The surface that this binder covers on DELTA-thalatoxin-Avl1a-like, a Xenopus protein, is made mostly of loops. It presents a group of basic side chains, a run of small residues with accessible backbone, and a phenylalanine beside an aspartate. The binder is a helical miniprotein of 78 residues. All structures and binding effects described here, however plausible, are computed and not measured.

Target sequence: MQPLVELVSKVDTGRCVCIEIANKTSSITLSSPSSYCDSGFVYCPPPPTISPGNVDHCMFVKTPSTACGSVGVLTYHYSETHTIAILFSNPFDYNIHSIYFGALITDEVRKADQALYNEMYHYDGQSDHQKLIEVTRNGESLGVHLGHVKVLATMSNDKKAILRVEILETGA

Starting binder: GPIYNALRILYPEELGDFIQMVKLLIATQPPGSADAIRLQEILDAAEAGDEGNLDADLNFLKQFFEANPDLYEKYIKH

At the outset, binder I9 and L10 in helix 1 rest against target F92. Binder E13 forms salt bridges with target R15 and K159, while binder E14 and D17 pair with target K62. Helix 2 covers target S65, and binder Y75 and H78 make backbone hydrogen bonds to target A67 and G69. Each step mutates the reference, the best binder so far, which is initially the starting design.

The first step, L10->R/D17->N/M21->V, gives much lower predicted affinity. The variant cannot be placed reliably, so only the former contacts offer clues. L10 lay against target T66 and F92, D17 paired with target K62, and M21 touched target S65. Putting a charge by the aromatic ring while removing one from a salt bridge is plausibly costly.

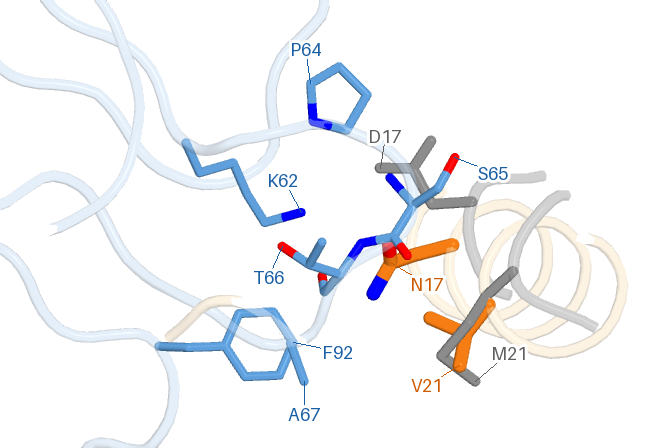
Binder D17->N/M21->V overlaid on the reference pose near target K62, P64 and S65, with old side chains gray, new ones orange and target residues blue. Only one of the repeated predictions is pictured each time, with dashes for its possible hydrogen bonds; some don't hold up in repeat predictions, and the text doesn't count them.

With N5->L/L10->A/E14->R, predicted affinity is far lower, and no dependable binding geometry emerges. N5 only grazed target D93. The likelier causes are the shortened side chain at position 10, which covered target F92, and a positive charge at position 14, facing target K62.

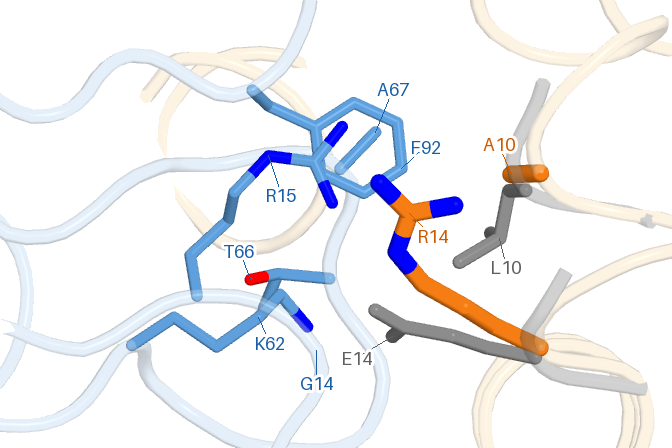
Binder E14->R/L10->A overlaid on the reference pose, with target R15, K62 and F92.

Q20->D/Y75->F leaves predicted affinity about the same, and the reference stays. Aspartate at position 20 keeps only a glancing contact with target S65. Phenylalanine preserves the tyrosine's packing against target T66 and its backbone bond to A67, suggesting that the hydroxyl contributes little.

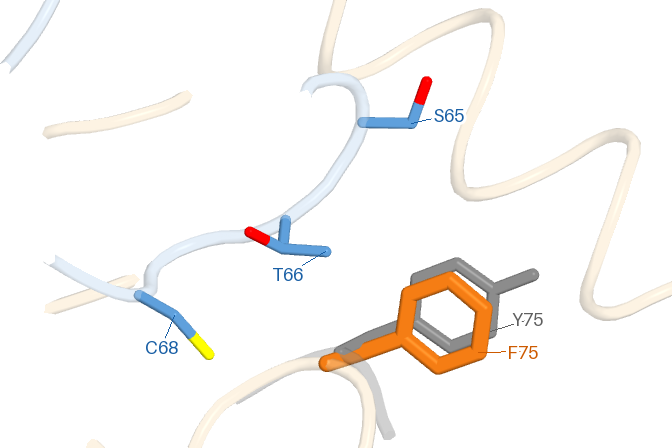
Binder Y75->F beside target S65, T66 and C68.

Next, E14->D/I76->M/K77->A lowers predicted affinity. The shorter acid may reach target K62 less well, and binder I76 and K77 both lay lightly against target C68. With the variant's placement uncertain, the loss cannot be assigned to one mutation.

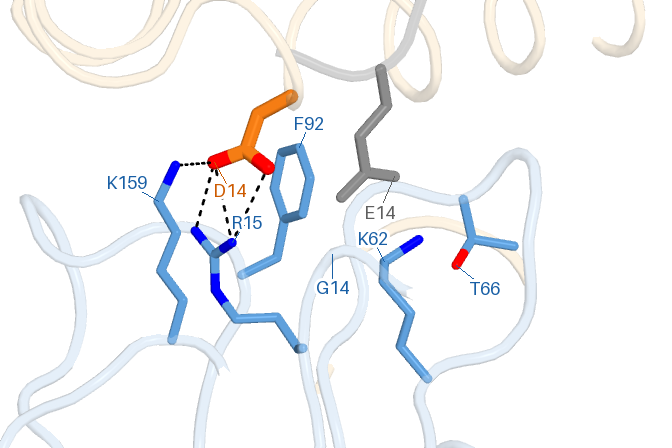
Binder E14->D near target G14, R15 and K62.

For M21->N/I76->F/H78->L, predicted affinity is much lower. No trustworthy complex is available to explain it. A polar asparagine may spoil the packing of M21 against target S65, or phenylalanine may be too bulky where I76 skimmed target A67 and C68. The terminal leucine's effect cannot be separated from these.

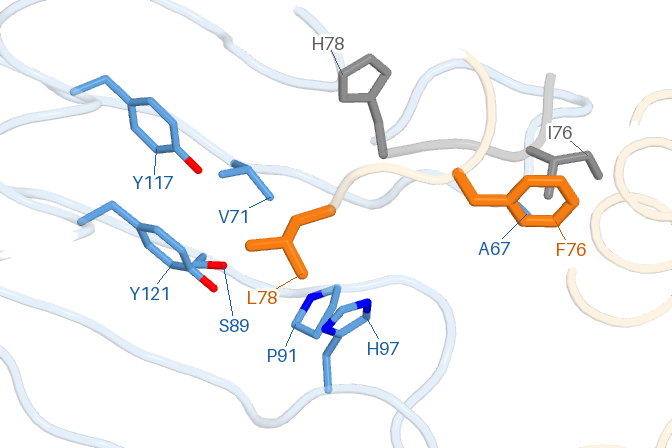
Binder H78->L/I76->F with target A67, V71, P91 and H97.

L15->P/K62->R/H78->I gives higher predicted affinity and becomes the reference. Binder positions 15 and 62 make no lasting contact with the target before or after. At position 78, isoleucine keeps the backbone bond to target G69 and exchanges the histidine's packing against target C68 for V71, P91 and H97. A branched hydrocarbon plausibly suits this largely nonpolar patch, although the other mutations may contribute indirectly.

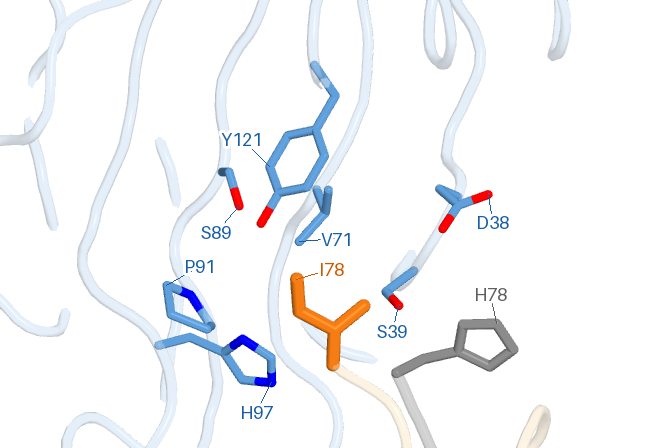
Binder H78->I among target S39, V71, P91 and H97.

After E41->K/Y72->Q, predicted affinity is much higher, and both mutations are carried forward. Neither position, in helices 3 and 5, steadily touches the target, so direct contacts do not explain the gain. Elsewhere, binder K77 gains hydrogen bonds to the backbone of target D38 and A67 and packs against C68, while binder I78 leaves target V71. The mutations may act by changing how the tail settles.

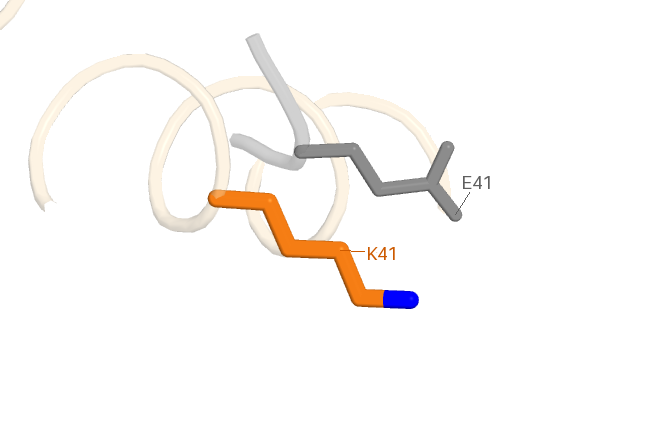
Binder E41->K, with no target residue near enough to draw.

The pair A6->L/Y75->R makes predicted affinity far lower and leaves the binding geometry unresolved. A6 sat just within reach of target A67, F92 and D93, where leucine may not fit. Arginine at position 75 also replaces the ring lying on target T66 with a flexible, charged chain. Either could be responsible.

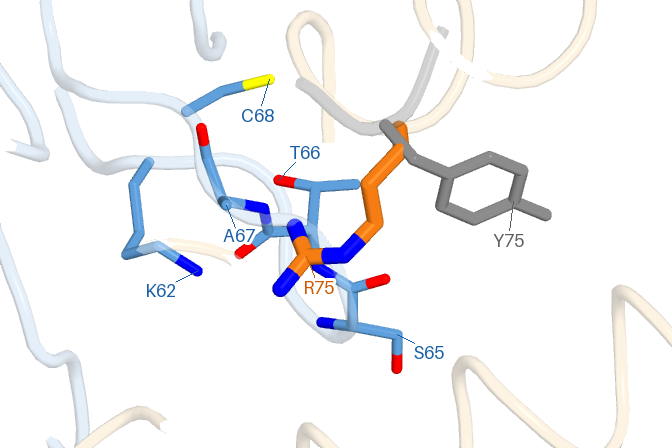
Binder Y75->R overlaid on the reference pose, near target K62, T66 and A67.

N5->R/R62->M yields lower predicted affinity. The new arginine packs against target D93 and N95, where asparagine only brushed D93, and binder position 62 stays out of contact. Meanwhile binder I78 loses its packing against target P91. The cause is unclear, but added contact in one place need not improve the whole.

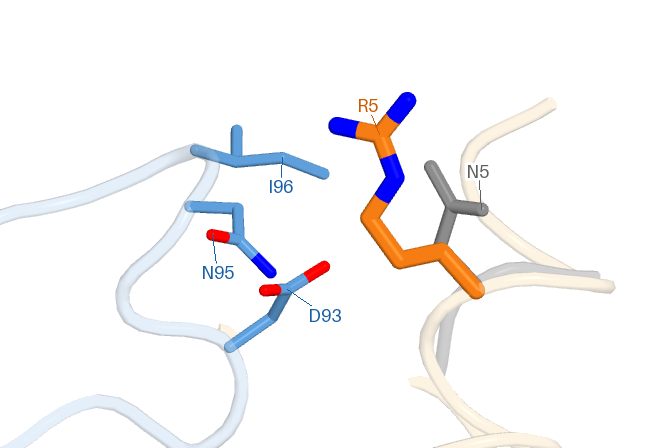
Binder N5->R beside target D93, N95 and I96.

When helix 2 receives M21->G/L24->F, predicted affinity is much lower. M21 packed against target S65 and L24 lay at the edge of that contact, but the variant has no reliable placement. Glycine removes the side chain and tends to destabilize helices, while phenylalanine may crowd the target loop.

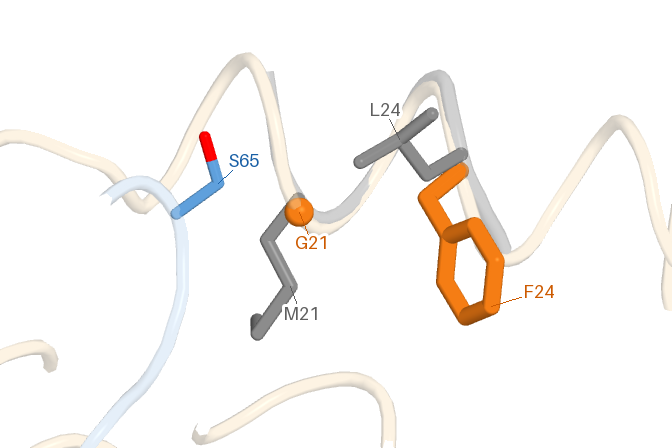
Binder M21->G/L24->F overlaid on the reference pose at target S65.

In helix 1, I9->V/L10->E lowers predicted affinity. Both residues still touch target F92, but position 9 loses target D93 and position 10 loses target T66, even as binder I78 regains target V71. A smaller hydrocarbon and a carboxylate probably make a poorer cover for the aromatic ring and its surroundings.

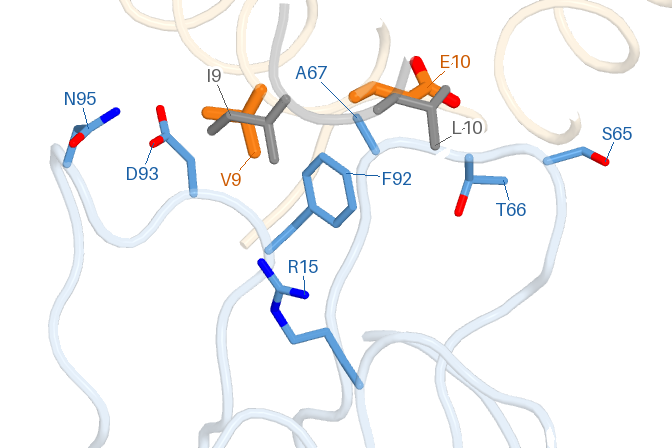
Binder I9->V/L10->E with target T66, F92 and D93.

With G1->S/P12->E, predicted affinity is higher, and this variant is the new reference. Neither position holds a steady target contact, yet their neighbours gain packing: binder A6 against target F92, binder E13 against target K159, and binder E14 against target G14. Binder I78 gives up contacts with target S39, G69 and P91. Removing a proline may let helix 1 seat better, though the serine's share is not isolated.

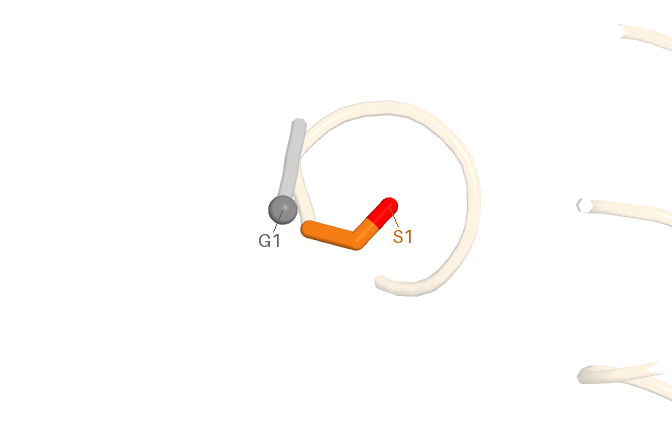
Binder G1->S, with no target residue close enough to show.

E14->A/I76->V brings essentially no change in predicted affinity and is not kept. Alanine loses the contacts with target G14 and K62, and binder D17 also loses its salt bridge to that lysine. Binder A6 and I78 each lose a contact with target F92. Valine packs against target A67, which isoleucine hardly reached. Either this compensates, or the salt bridges to target K62 matter less than they appear to.

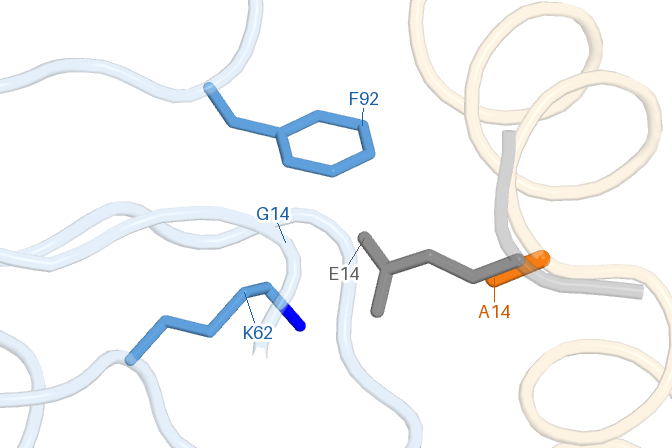
Binder E14->A near target G14, K62 and F92.

E13->Q/Y75->E/I76->V results in far lower predicted affinity. Neutral glutamine forfeits the salt bridges to target R15 and K159. Glutamate at position 75 retains the backbone bond to target A67 but not the packing against T66, and binder I78 loses its backbone bonds to target F92 and D93. Since I76->V was tolerated in the previous step, the lost charge and lost ring are the stronger suspects.

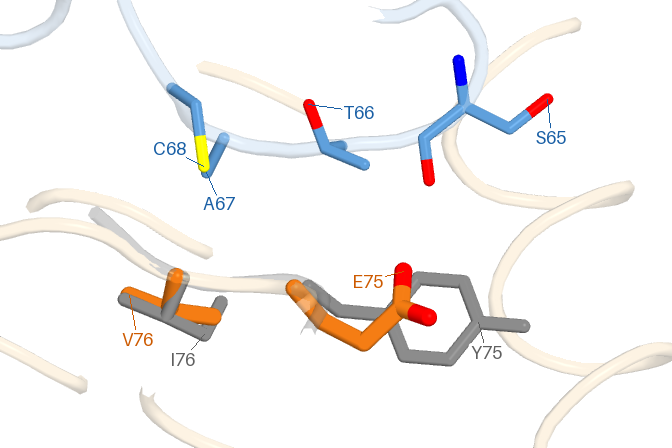
Binder Y75->E/I76->V along target S65, T66, A67 and C68.

For D17->E/M21->A, predicted affinity is lower. Glutamate reproduces the aspartate's contacts with target K62, P64 and S65, and alanine still touches S65. The losses lie elsewhere, as binder A6 no longer packs against target F92, nor binder E14 against target G14 and K62. Side-chain length in helix 2 may therefore influence how the neighbouring segment sits.

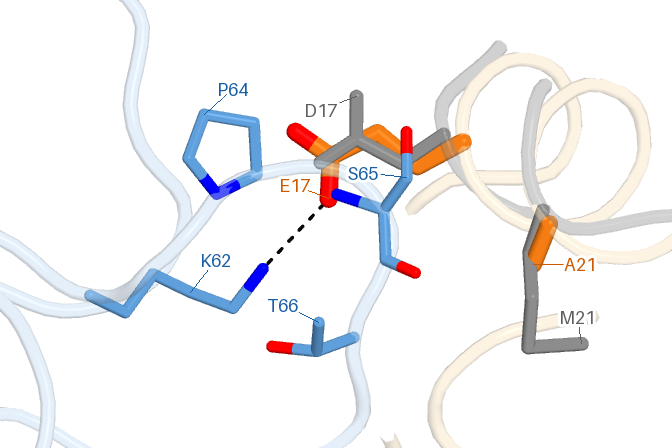
Binder D17->E/M21->A with target K62, P64, S65 and T66.

The best design overall carries G1->S/P12->E/L15->P/E41->K/K62->R/Y72->Q/H78->I. Its predicted affinity is much higher than that of the start, and its interface is modelled with confidence.

Final binder: SPIYNALRILYEEEPGDFIQMVKLLIATQPPGSADAIRLQKILDAAEAGDEGNLDADLNFLRQFFEANPDLQEKYIKI

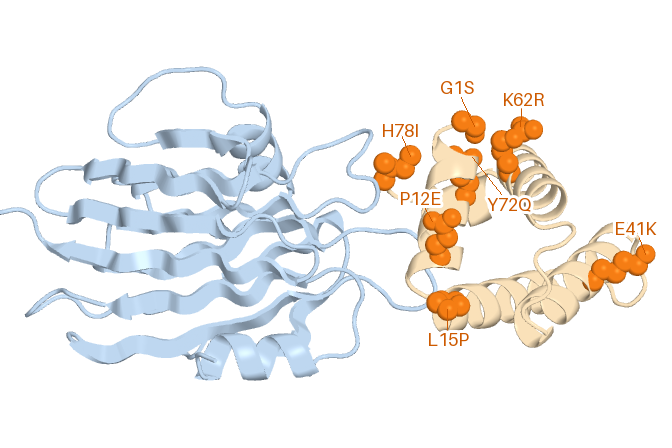
The final complex, with the target pale blue, the binder pale orange and the side chains that differ from the start as orange spheres.

On this target, the predictions favor a nonpolar cover for F92, supplied by binder I9 and L10 with a small A6 alongside. They favor an acid at binder position 13 facing target R15 and K159, and binder D17 and M21 against the loop around target S65. Binder position 75 is best kept aromatic, as tyrosine or phenylalanine over target T66. The tail attaches largely through hydrogen bonds to backbone: binder K77 bonds to target D38 and A67 and adds a salt bridge to D38, while the nonpolar binder I78 bonds to target F92 and D93 and packs against D93 and I96.

Binder positions 14 and 20 appear more forgiving, and positions outside the interface deserve attention because they may alter how it seats. Although every mutation is tested in combination, the predictions argue against charge at binder positions 10 and 75, a neutral residue at 13, a positive one at 14, added bulk at 6 and 24, and shorter side chains at 9, 10 and 21.